Sequence changes in a minibinder against a cytochrome P460 domain protein

The target is a bacterial cytochrome P460 domain-containing protein.

Target sequence: MLKKLFTLGTVVVLGSFPLYAGKFGNPDDVEFARTVWQAMTKASLVGEGAFVSQPYKGFPPHGIVLDTVEGEFSVANQEGILIIKRNYGGEKEPKQVMENPAKYLKAVTIMFRKQPGYDPGNGDWFYVKYSPHGKVLKNPKGVSLAGRAGAPGVGGCIGCHIGAPGKGFVFRHDRYPKQ

Starting binder sequence: MKSKFRIFFEGGNRVDIERDGNKIVVKAMINGKPLKELDREAMRELLKDPTLPLAIKKLFRKVLAM

All structures and binding effects here are model predictions, and experiments might show something different.

Introduced into the starting binder, K62Y is predicted to be neutral for binding. In the binder's second helix, tyrosine rests against target F51 as lysine did. It adds a hydrogen bond to the backbone of target G49, but binder K58 loses one to target M98, perhaps cancelling the gain. The starting design stays.

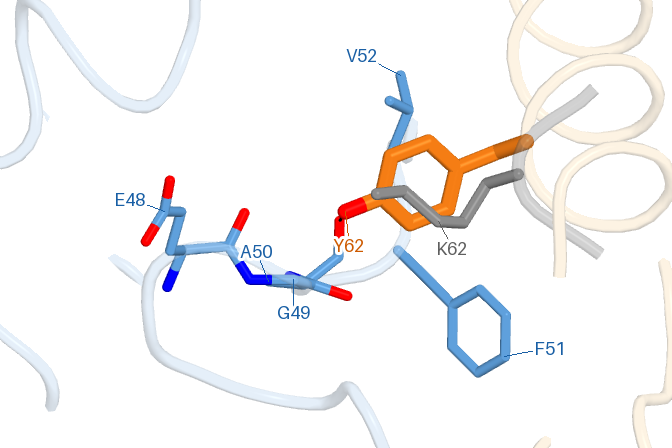
K62Y near target G49 and F51, with the old side chain gray, the new one orange and target residues blue. Here and below, any dashes link polar atoms that lie close in one sampled model; the text counts only contacts that most of the models share.

On this prediction, R6H with K62S would leave binding about the same. Position 6, in the binder's first strand, bonds to target E70 backbone to backbone, which histidine does too. Serine 62 only grazes target A50 and F51, suggesting that a long side chain is dispensable there. Neither mutation is kept.

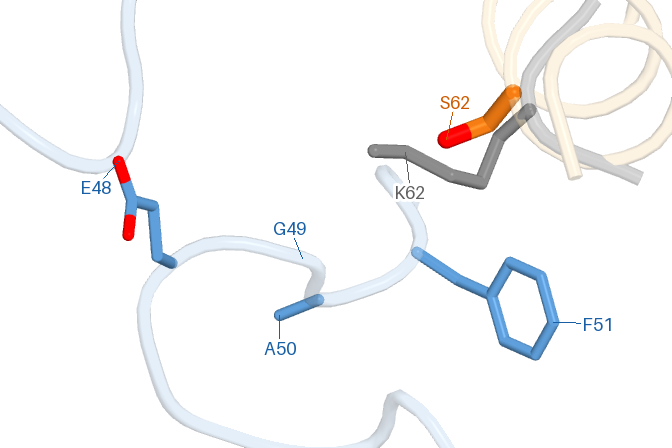
K62S beside target A50 and F51.

Introducing F5H and R19A lowers the binder's predicted affinity, and both are dropped. Binder F5 lies among target L45, V69, E70, G71, F73 and L82; histidine loses L82 and brings polarity into a largely hydrophobic site. In the second strand, alanine gives up arginine's hydrogen bonds to the backbone of target K42 and A43. Either change could be responsible.

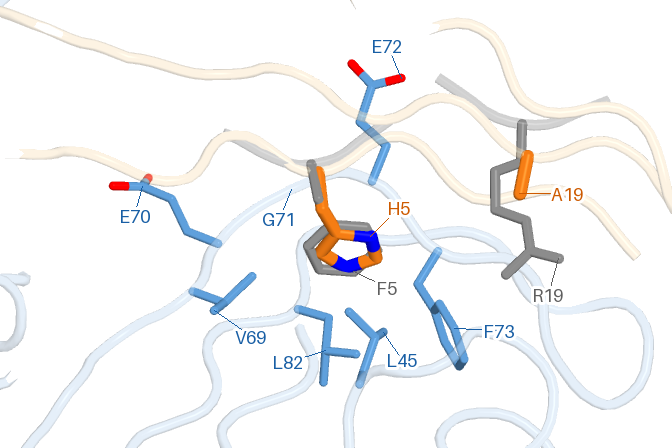
F5H and R19A, with target L45, V69, F73 and L82.

The pair L54Y and M66H is flagged for a predicted affinity gain. Tyrosine 54, in the second helix, keeps leucine's contact with target M98. Histidine at the binder's end stays against target F51 and adds a hydrogen bond to target S44. Elsewhere, binder F8 and E10 gain hydrogen bonds to target Y176 and Q54, respectively. These polar contacts may help, though neither mutation can be credited alone. This mutant becomes the best design so far.

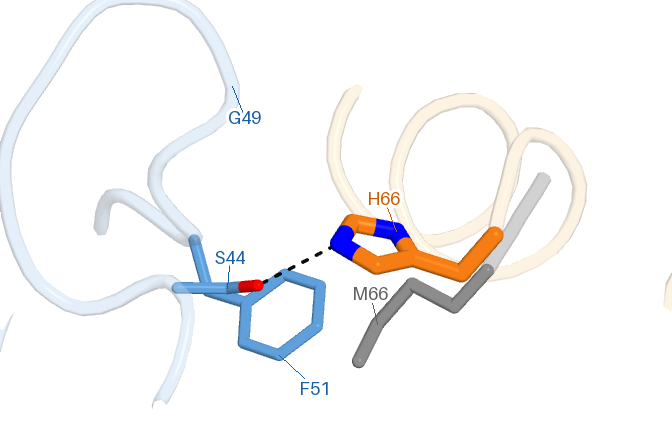
M66H beside target S44, G49 and F51.

As a variant of the best design so far, F8Y is expected to bind about equally well. This first-strand ring still lies against target E70 and R172, and its new hydroxyl bonds to R172, while binder A55 loses touch with target M98. Phenylalanine stays.

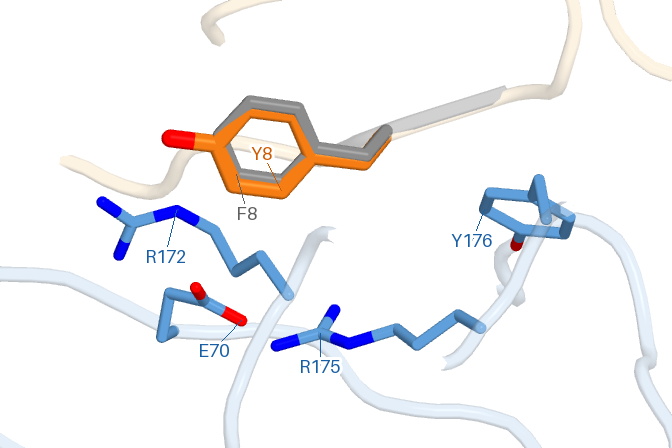
F8Y with target E70, R172 and Y176.

Introduced together, R6M and F8Q are a neutral change for modelled binding. Methionine keeps the backbone pairing with target E70 and also leans against that residue. Glutamine trades phenylalanine's contacts for a hydrogen bond to target R175, so position 8 seems not to need a ring. Neither is carried forward.

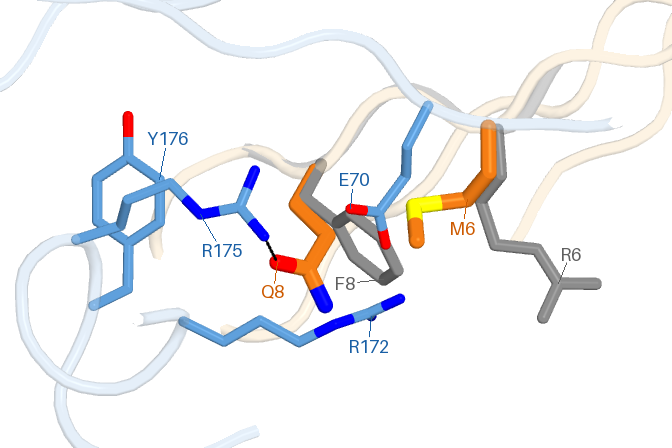
R6M and F8Q with target E70, R172 and R175.

By the prediction, F8L would make binding little different. Leucine rests against target Y176, giving up the contacts with target E70 and R172 and the backbone hydrogen bond. These appear to be replaceable, and the design is left as it was.

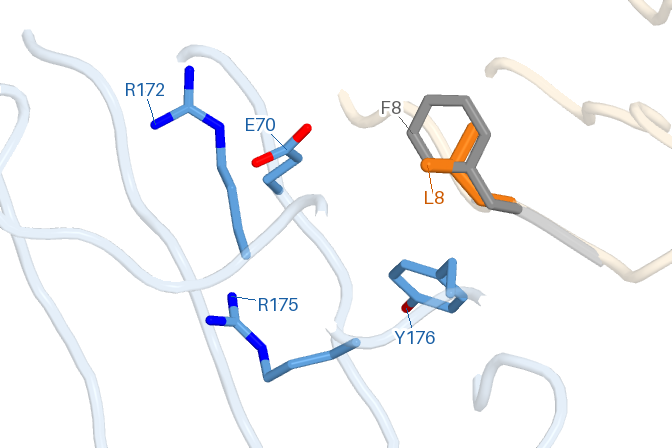
F8L with target E70, R172 and Y176.

Introducing I24L keeps the computed affinity about where it was. Both side chains, on the binder's third strand, only brush target F51, so moving the branch point probably changes little at the interface. Isoleucine remains.

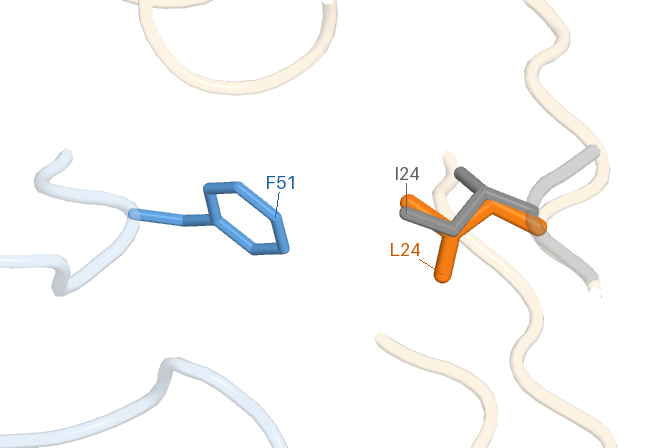
I24L near target F51.

For F5M with D39T, the prediction flags a gain in affinity. Methionine touches the same target residues as phenylalanine, including L45, V69, F73 and L82, and its flexible, nonpolar chain may fit them more comfortably. Binder F8 also gains contact with target R175. Loop position 39 has no lasting target contact before or after, but an indirect effect cannot be excluded. Both mutations join the best design so far.

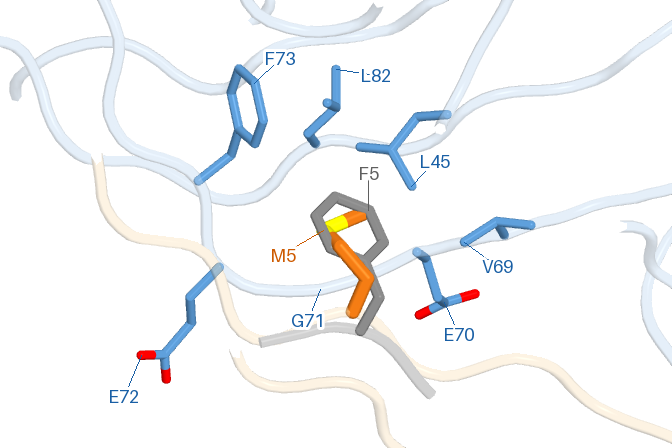
F5M among target L45, V69, F73 and L82.

Built on that design, F8W is predicted to be a similarly effective binder. The indole forms a hydrogen bond to target E70 and stays against Y176, but no longer rests on R175. The larger ring brings no evident benefit and is not kept.

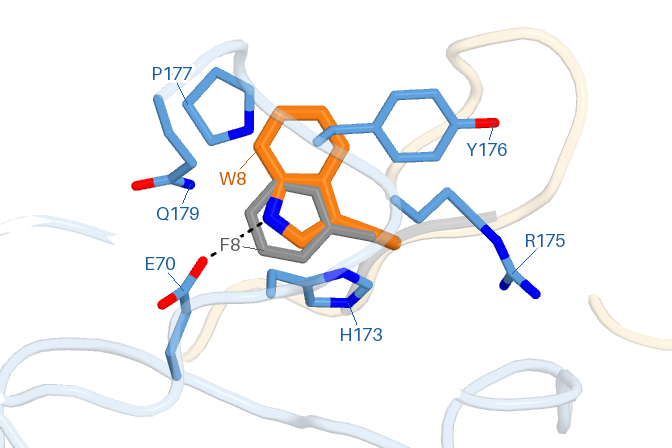
F8W with target E70, R175 and Y176.

Introduced into this binder, F8P and R19I are computed to be neutral for binding. Proline sits against target H173 and Y176, with a backbone hydrogen bond to target S53. Isoleucine still touches target A43 but loses arginine's hydrogen bonds to A43 and S44. Those bonds may be dispensable, or offset by a new one from binder K62 to the backbone of target A50. The pair is set aside.

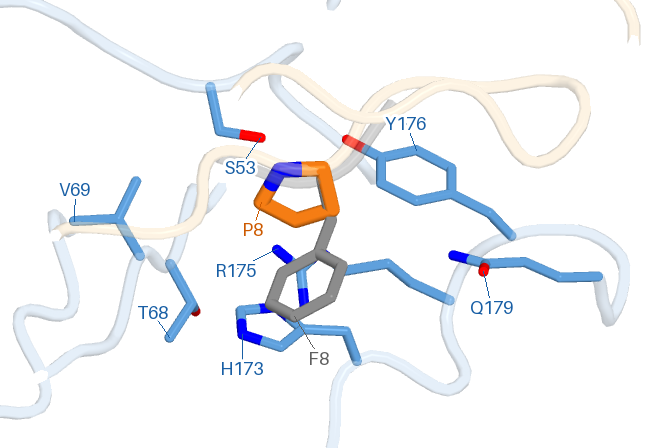
F8P with target S53, H173 and Y176.

On this prediction, Y54F with K58R would hardly alter binding. Phenylalanine lies against target M98 and E99. Arginine keeps lysine's hydrogen bond to the target backbone at M98, loses the one at E99 and reaches P101. This part of the second helix seems to tolerate conservative swaps, and neither is adopted.

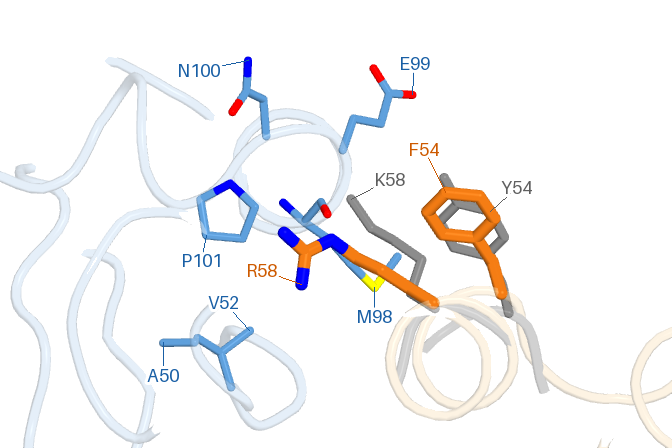
Y54F and K58R with target M98, E99 and P101.

Introducing I7T sharply lowers predicted affinity, and it is rejected. Isoleucine 7, in the first strand, rests against target S53 and V69. With threonine the binder cannot be placed reliably, so no new contacts can be read. A smaller, more polar side chain plausibly removes hydrophobic contact that anchors the strand.

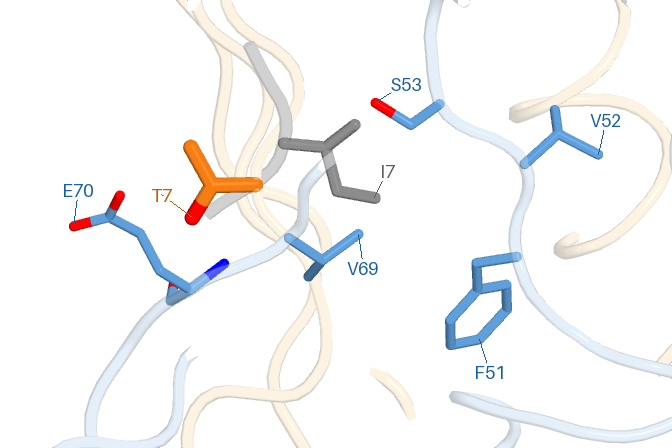
I7T laid onto the earlier design's pose, with target F51, S53 and V69.

The pair M5L and L59I is flagged for a large predicted affinity loss. Leucine 5 keeps target L45 and V69 but loses E70, G71, F73 and L82, while isoleucine 59, in the second helix, still meets target F51. Hydrogen bonds from binder E10 to target Q54 and from binder R19 to target S44 also disappear. Leucine's shorter, branched shape may suit the site poorly, although L59I could share the blame. Both are discarded.

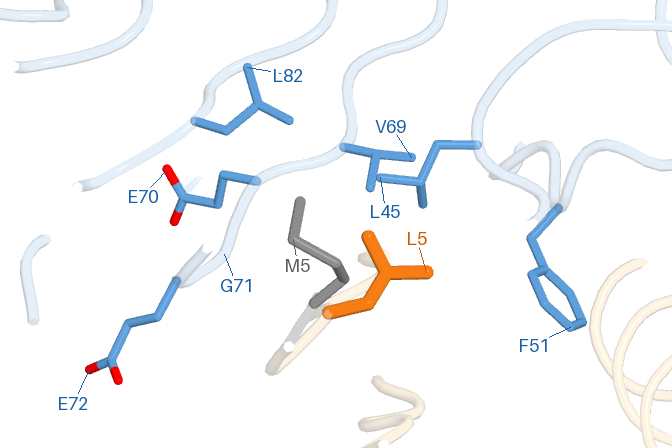
M5L among target L45, V69 and L82.

As a variant of the best design so far, I7F is predicted to be a much stronger binder. The ring keeps target S53 and V69 and extends to F51 and V52. Next door, the backbone of binder F8 gains hydrogen bonds to target S53 and Q54, suggesting that fuller hydrophobic contact also seats the strand better. This mutation is carried forward.

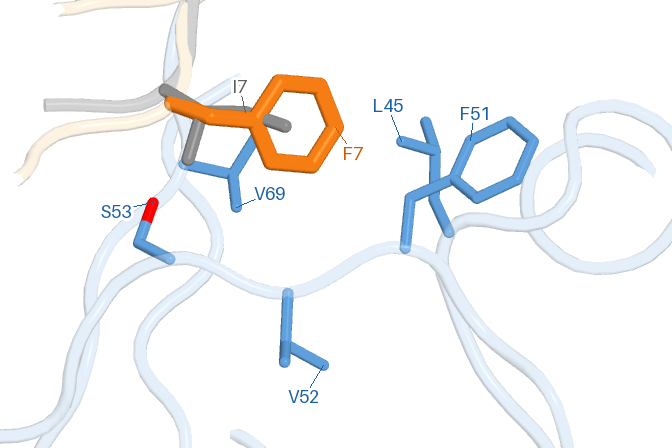
I7F with target F51, V52, S53 and V69.

Added to that design, R6Q and A55Y are neutral for predicted binding. Glutamine preserves the backbone pairing with target E70. Tyrosine 55, in the second helix, adds target P55 and K95 to alanine's contacts with Q54 and M98, but binder K58 loses its hydrogen bonds to the target backbone at M98 and E99. The changes may balance, and neither is kept.

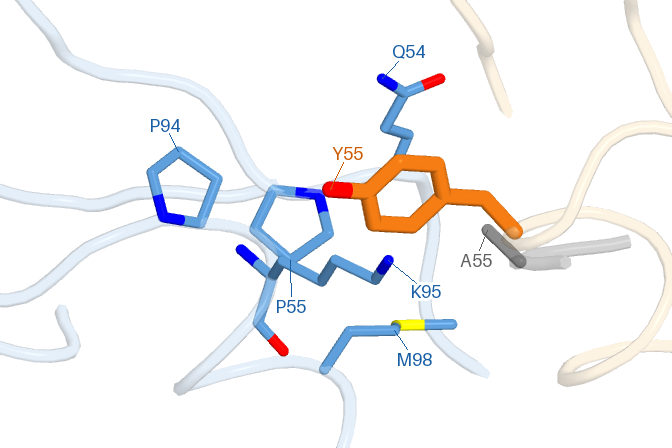
A55Y with target Q54, P55, K95 and M98.

The best design overall carries F5M, I7F, D39T, L54Y and M66H, and is predicted to bind far better than the start.

Final binder sequence: MKSKMRFFFEGGNRVDIERDGNKIVVKAMINGKPLKELTREAMRELLKDPTLPYAIKKLFRKVLAH

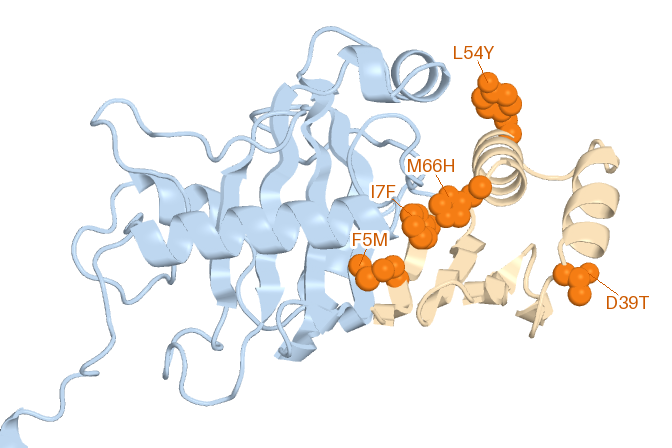
The final complex, with the target pale blue, the binder pale orange and side chains that differ from the start as orange spheres.

The predictions favor a binder whose first strand pairs with the target backbone at E70, E72, S74 and Q54 and carries well-fitted hydrophobic side chains at positions 5 and 7. Phenylalanine at 7 has the clearest support. Methionine is favored at 5, though that position only ever changed alongside another. Binder positions 6 and 8 accept varied side chains, probably in part because the backbone makes key contacts there.

Around that strand, the favored design surrounds target F51 with binder I17, L59, K62, V63 and H66, and meets target M98 and E99 with binder Y54 and K58. Rings capable of hydrogen bonding at 54 and 66 are favored as a pair. The predictions argue against small, polar threonine at 7, against M5L with L59I, and against F5H with R19A. They also give little reward for an extra side-chain hydrogen bond at 8 or 62.